The target is GCN5-related N-acetyltransferase 10, chloroplastic (GNAT10), from Arabidopsis thaliana.

Target sequence: CASTESLTSLTQNNAAEIELKYLVSQHGWDVRRLNRDDEDEIRRVSLVQAEAFHIPLALFDDFFFMFFQAEVLSALLYKLKNSPPDRYACLVAEQTSETETLSSSSVVGVVDVTAQTESSVLRYFPGVEEYLYVSGLAVSKSQRRKKMASTLLKACDVLCYLWGFKLLALRAYEDDAAARNLYSNAGYSVVETDPLWTSTWIGRKRRVLMSKRFS

Starting minibinder sequence: DPEAQALAFEALRLLSKGEFWEALRKLDEAIKINPENAQVYLRYGLILHMKGRHDEAVRAFERAVEVAPTDPEAKYALEIAKELKE

Computed backbone of the complex, before any changes:
Amino acid sequence: CASTESLTSLTQNNAAEIELKYLVSQHGWDVRRLNRDDEDEIRRVSLVQAEAFHIPLALFDDFFFMFFQAEVLSALLYKLKNSPPDRYACLVAEQTSETETLSSSSVVGVVDVTAQTESSVLRYFPGVEEYLYVSGLAVSKSQRRKKMASTLLKACDVLCYLWGFKLLALRAYEDDAAARNLYSNAGYSVVETDPLWTSTWIGRKRRVLMSKRFS
Amino acid sequence: DPEAQALAFEALRLLSKGEFWEALRKLDEAIKINPENAQVYLRYGLILHMKGRHDEAVRAFERAVEVAPTDPEAKYALEIAKELKE
Repeated sequence: CASTESLTSLTQNNAAEIELKYLVSQHGWDVRRLNRDDEDEIRRVSLVQAEAFHIPLALFDDFFFMFFQAEVLSALLYKLKNSPPDRYACLVAEQTSETETLSSSSVVGVVDVTAQTESSVLRYFPGVEEYLYVSGLAVSKSQRRKKMASTLLKACDVLCYLWGFKLLALRAYEDDAAARNLYSNAGYSVVETDPLWTSTWIGRKRRVLMSKRFS
Repeated sequence: DPEAQALAFEALRLLSKGEFWEALRKLDEAIKINPENAQVYLRYGLILHMKGRHDEAVRAFERAVEVAPTDPEAKYALEIAKELKE
């Protein structure tokens, strides 16, 4: 590309500015990009993700929870190390300080946004070559979890605009009414439900592909 | 073996976001291409354990030890999984 250095510089400047500033501040929640130079924050994020996604039904879970958290951390570190800053972001939510003297905010919610080109999505959107995939929405227990989650999703919209994408996509389990309502209220629409004929483990849950388009 | 490695990393991403069944599917594909990757069997066993499939998890950890008999992570995971079955 003849202008690769210029475009890369502009893109990196925009990504750095986003990393230094909140993308969205609403309902008492501030959302920004994860600080990739802050090891403690990275470990905190991996814990929020692991707590949200592990299955607490297993007995004697201490070892296997730590094993799961180590895998979550590895996945996060891999994405941070191997993804261009305008094609991947880990977004973090922290409570807006009510006073300037409160202790440092801690991360209590996260979501990942990744540029993708998978045919399982693109086949429904002729003329679209890439989209942003929203995944891993995880919020710690809080009195205002729905507002935190909606603020995280709004930040995904901001990145979609800033990175020049026209399509956001995600998947939710068909039987998770709370998640589907959250995404519907955020402007996502159902595109397709997973077919039942896939031969996987007994108890596999069907997912719903949802999308949000921008003009 | 870049195709098997890509599948294993995709499975890791899916696992980290709680998409366990899709992760298992990717791990199955990775095993077909390279059946000698202990980390794939470790992740398989982890998912099965979290889903309450303890006998199957033990078998996956046993396979991890078979392909990497000196791997302390595989040996420890198998040991713990067997203890929890009792």

Every structure and outcome here was predicted by a model, and none has been checked by experiment.

## Arg43 to Asn

Let's begin in the binder's third helix, where Arg43 to Asn scored far below the starting design, our first baseline. The arginine had formed a salt bridge with target Glu71, and without it the binder could not be placed with confidence. Asparagine is shorter and uncharged, so we can infer that reach, charge or both mattered here. The baseline stayed as it was.

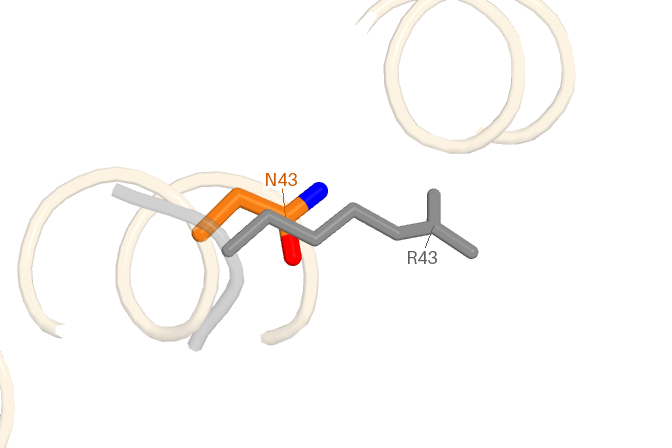
Arg43 to Asn, with the old binder overlaid on the new pose, the old side chain in gray and the new in orange; target residues, blue in the close-ups, are too distant to appear here. These views use one predicted model apiece and draw its polar contacts as dashes; some don't hold up in repeat predictions, and the text doesn't count them.

## Glu22 to His and Leu46 to Glu

Together, Glu22 to His and Leu46 to Glu were predicted to be very damaging and were dropped. On the binder's second helix, Glu22 had paired with target Arg204 and Arg207. On its third, Leu46 had nestled against target Phe64, Phe67 and Phe68. Either losing the salt bridges or pushing a charge among those rings could explain why no reliable complex emerged.

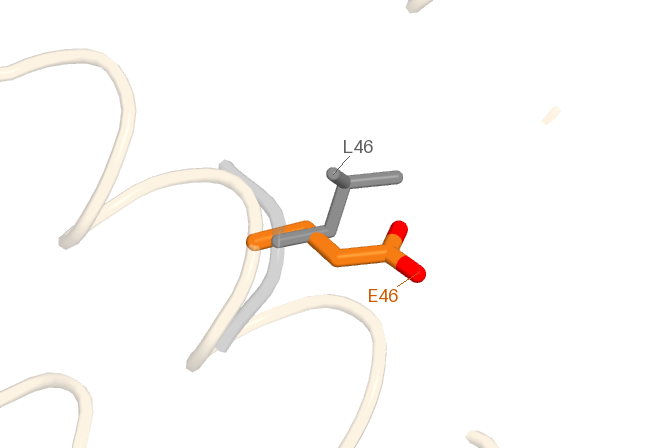
Leu46 to Glu, with the old binder overlaid on the new pose and no target residue near enough to draw.

## Trp21 to His and Glu22 to His

Trp21 to His with Glu22 to His ranked far worse than the baseline. These second-helix neighbors had shared a patch of the target, the tryptophan lying against Trp201, Gly203 and Arg204 while the glutamate engaged the arginines. Histidine offers less surface than one and lacks the negative charge of the other. The binder's placement became uncertain, though we can't blame either mutation alone, and neither was kept.

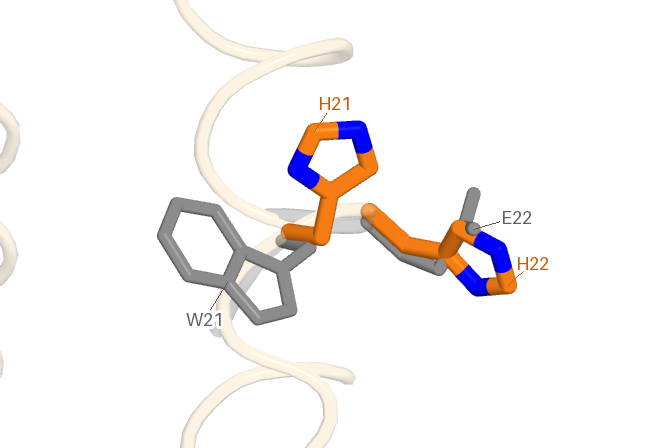
Trp21 to His and Glu22 to His, with the old binder superimposed on the new pose and no target residue in range.

## Arg25 to Asp

Arg25 to Asp, also on the second helix, was superior by the score and became the baseline. The arginine had made no lasting contact, whereas the aspartate formed a salt bridge with target Arg204. An acid plausibly suited this basic patch better. Elsewhere, binder Arg53 settled against target Trp201 and hydrogen-bonded to the backbone of target Ile202. Notice that an idle position had been within reach of a useful partner.

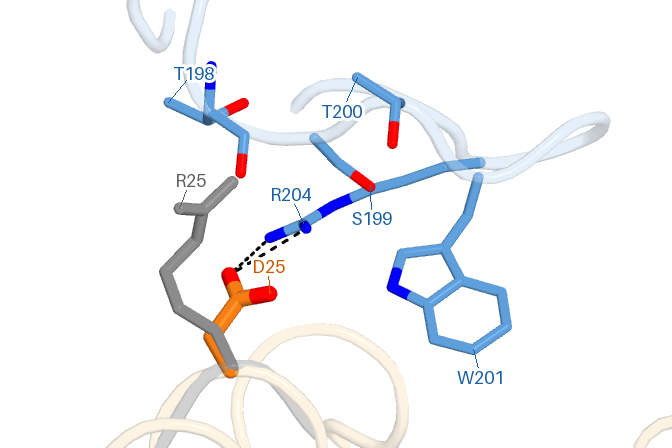
Arg25 to Asp, beside target Thr200, Trp201 and Arg204.

## His54 to Tyr

His54 to Tyr, on the binder's fourth helix, scored far below the new baseline and was discarded. The histidine had no consistent partner on the target. In the mutant the binder sat differently, and the tyrosine only grazed the target's own His54. The local contacts didn't explain so large a drop.

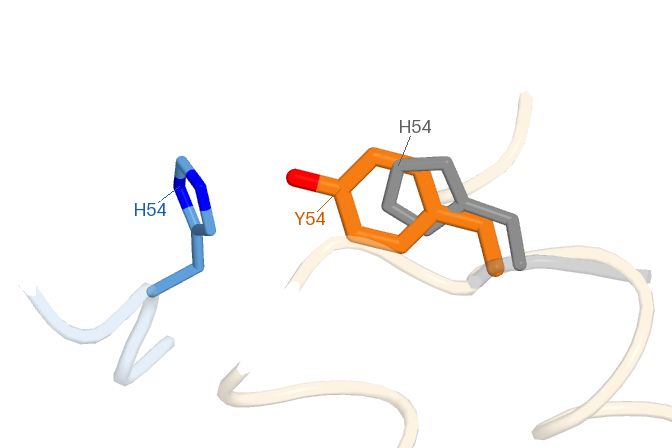
Binder His54 to Tyr near target His54, with the old binder overlaid on the new pose.

## Glu73 to Val

On the fifth helix, Glu73 to Val ranked slightly better and was carried forward. The glutamate had just brushed target Phe67, and the valine just brushed target Phe63, while binder Leu42 gained contact with Phe67. The small benefit may have come from removing a charge beside this greasy surface, especially one that had been near target Glu71 in the starting design.

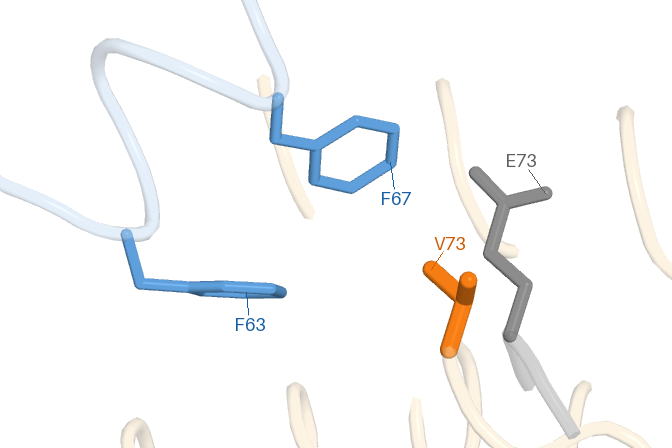
Glu73 to Val, with target Phe63 and Phe67.

## Phe9 to Val and Glu19 to Gln

Phe9 to Val combined with Glu19 to Gln was far inferior by the score, so the baseline held. Phe9, on the binder's first helix, had leaned on target Tyr78, and Glu19, in the following loop, had formed a salt bridge with target Arg207. The mutant gave up a ring and a charge at once and yielded no trustworthy arrangement. We can't tell which loss weighed more.

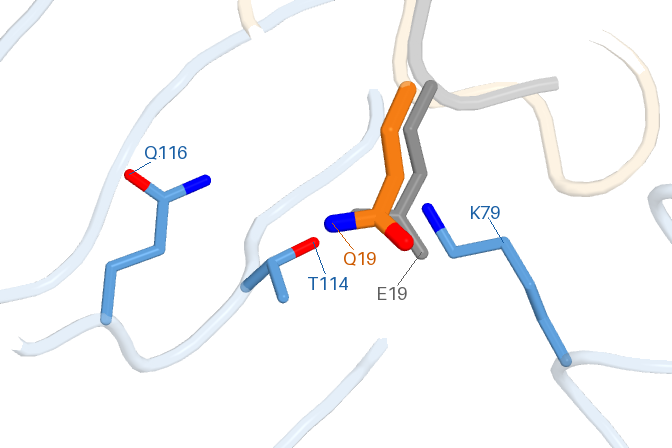
Glu19 to Gln, with the old binder overlaid on the new pose and target Lys79, Thr114 and Gln116 drawn.

## Lys17 to Asn

Lys17 to Asn, on the first helix, was predicted to be tolerated, ranking about level with the baseline without replacing it. The salt bridge to target Asp112 disappeared, but asparagine stayed against target Ser135 and Gly136 and added a hydrogen bond to the serine. That bond, or new contacts from the binder's fifth helix to target Phe60, may have made up the difference.

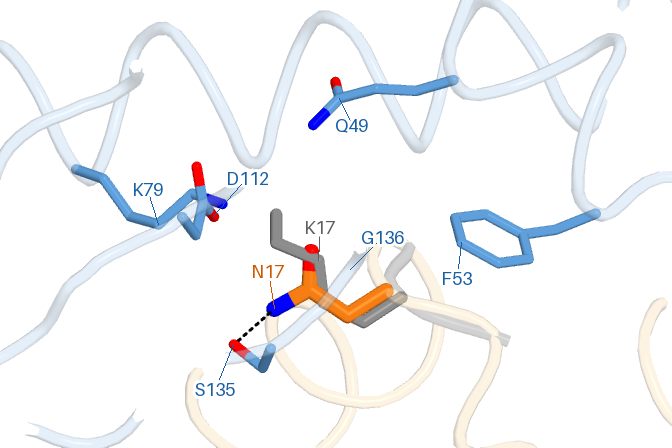
Lys17 to Asn, among target residues including Lys79, Asp112, Ser135 and Gly136.

## Phe20 to Met and Asp28 to Thr

Phe20 to Met and Asp28 to Thr, both on the second helix, scored slightly below the baseline and were left behind. Methionine kept contact with target Phe68 but exchanged target Ile55 for Phe53. Binder position 28 only skimmed target Trp201 either way. Meanwhile, the first helix lost contacts with target Val72, Ser74 and Tyr78, which perhaps outweighed gains at target Phe60 and Phe64.

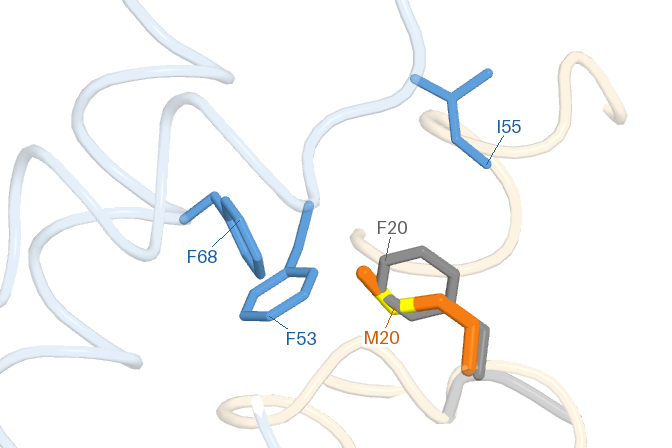
Phe20 to Met, with target Phe53, Ile55 and Phe68.

## Phe9 to Trp and Lys17 to Glu

Phe9 to Trp with Lys17 to Glu was predicted to be advantageous, and both entered the baseline. Tryptophan preserved the aromatic contact with target Tyr78. Glutamate formed a salt bridge with target Lys79 and a hydrogen bond with target Ser135, although the lysine's former partner, Asp112, was now a nearby like charge. With both charges on offer, this site apparently accepted several polar side chains. Neither mutation was tested alone, so the credit went to the pair.

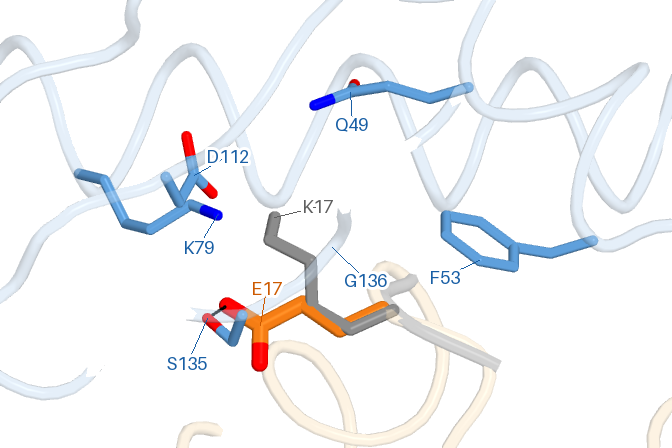
Lys17 to Glu, among target residues including Lys79, Asp112, Ser135 and Gly136.

## Arg43 to Asn in a new background

Made on this updated baseline, Arg43 to Asn again ranked far worse and was rejected. This time we had contacts to inspect. Arginine had both lain against target Glu71 and paired with its charge, whereas asparagine scarcely reached that residue or target Phe67. Binder Leu15 also lost its contact with Glu71. Seeing the same result in two backgrounds strengthened the case for this salt bridge as an anchor.

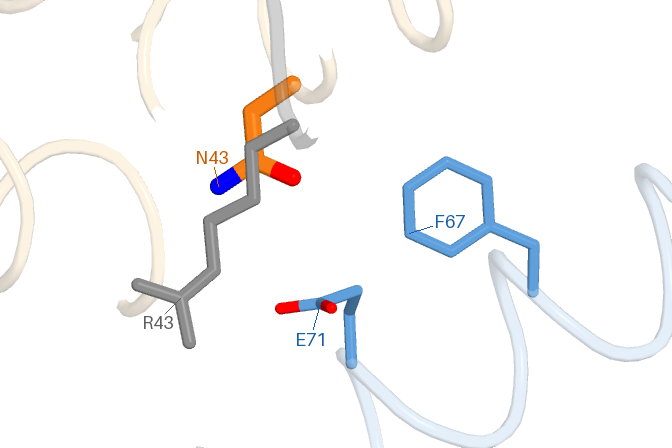
Arg43 to Asn, with target Phe67 and Glu71.

## His49 to Met

His49 to Met, on the third helix, scored above the baseline and took its place. Both side chains rested on target Leu57 and Phe64, so the partners stayed the same while the chemistry changed. A flexible, nonpolar methionine probably matched them better than a polar histidine ring. Binder Lys51 also picked up contact with target Ile55.

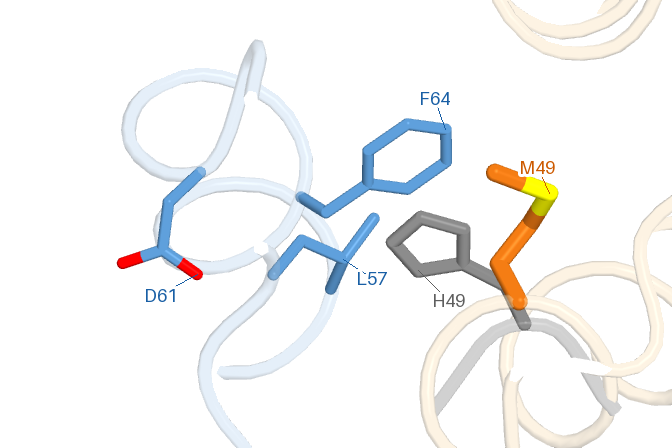
His49 to Met, with target Leu57, Asp61 and Phe64.

## Asp28 to Ile

Asp28 to Ile was inferior by the score and was not kept. Isoleucine did press against target Trp201, which the aspartate had hardly reached, and other contacts appeared too. But binder Leu48 lost its own contact with Trp201, binder Glu19 lost a hydrogen bond to target Tyr173, and binder Leu12 parted from target Ser74. The added hydrophobic contact seems to have come at the expense of existing ones.

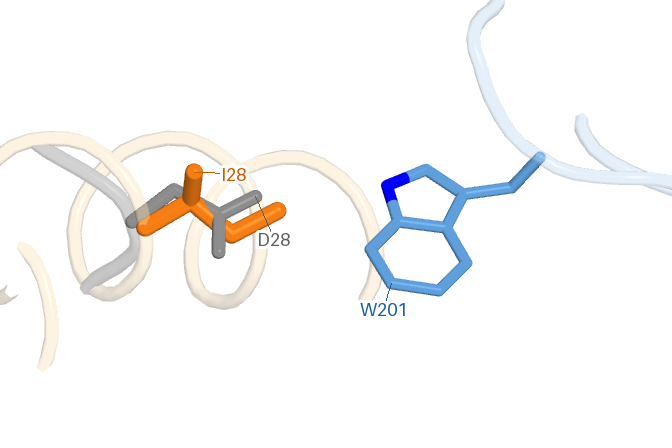
Asp28 to Ile, beside target Trp201.

## Trp9 to Thr and Met49 to Val

Trp9 to Thr with Met49 to Val ranked about the same, leaving the baseline in place. Tryptophan had by now spanned target Ala75, Tyr78 and Lys79, and threonine retained only Tyr78. Valine kept methionine's partners, while binder Leu46 and Leu84 gained contact with target Phe64. In this combination, at least, position 9 did not need a ring, though the two mutations may have had offsetting effects.

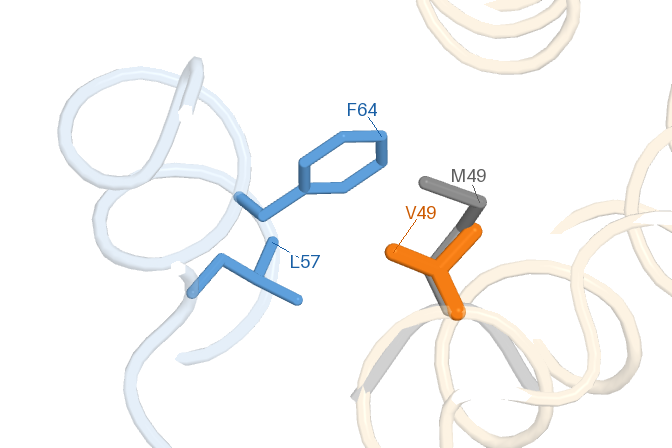
Met49 to Val, with target Leu57 and Phe64.

## Glu83 to Met

Glu83 to Met, on the fifth helix, was predicted to be roughly neutral and was not adopted. Methionine lay against target Phe60, which glutamate had only grazed, while binder Trp9 lost touch with target Lys79. Covering more of that aromatic surface brought no clear net benefit.

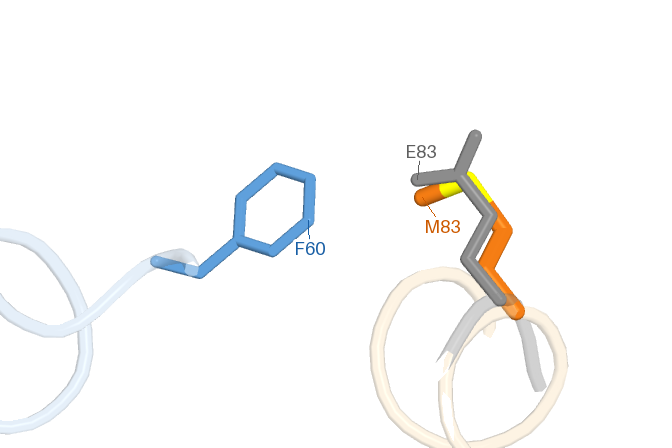
Glu83 to Met, beside target Phe60.

## What the target favors

So the best design overall was the baseline established by His49 to Met, which also carried Phe9 to Trp, Lys17 to Glu, Arg25 to Asp and Glu73 to Val. It ranked far better than the start, and its interface was predicted with confidence.

Its sequence: DPEAQALAWEALRLLSEGEFWEALDKLDEAIKINPENAQVYLRYGLILMMKGRHDEAVRAFERAVEVAPTDPVAKYALEIAKELKE

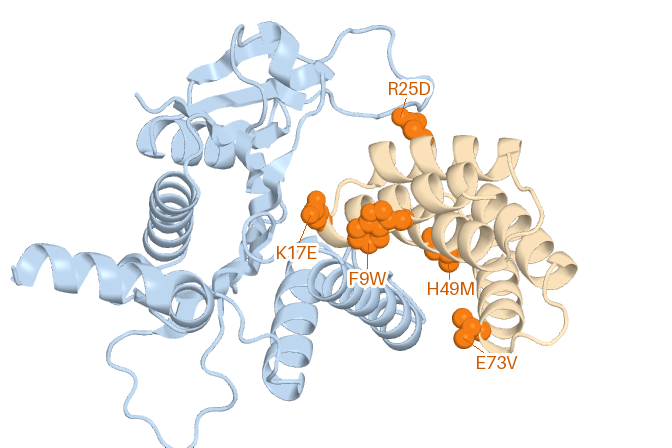
The whole final complex, with the target in pale blue, the binder in pale orange and side chains that differ from the start as orange spheres.

What should you take away? The predictions favored a broad nonpolar face over the target's Phe60, Phe63, Phe64, Phe67 and Phe68, supplied by binder residues such as Phe20, Leu46, Met49, Met50 and Ile80. Methionine was preferred to histidine at position 49, and valine slightly to glutamate at 73.

Around that face, they favored matched charges: arginine at binder position 43 for target Glu71, and acids at 19, 22 and 25 for target Arg204 and Arg207, with binder Trp21 against target Trp201. Of these, only positions 43 and 25 were tested alone. Binder position 17 accepted varied polar side chains near target Ser135. Position 9 met target Tyr78 with a ring or a threonine, so size alone was no guide.

Finally, the predictions argued against shortening and neutralizing binder Arg43, and against tyrosine at 54 or isoleucine at 28. They also disfavored removing the acid at 19 or 22 while shrinking or charging a hydrophobic contact residue. A new contact was no guarantee of a better design, so always look at what the rest of the interface gave up.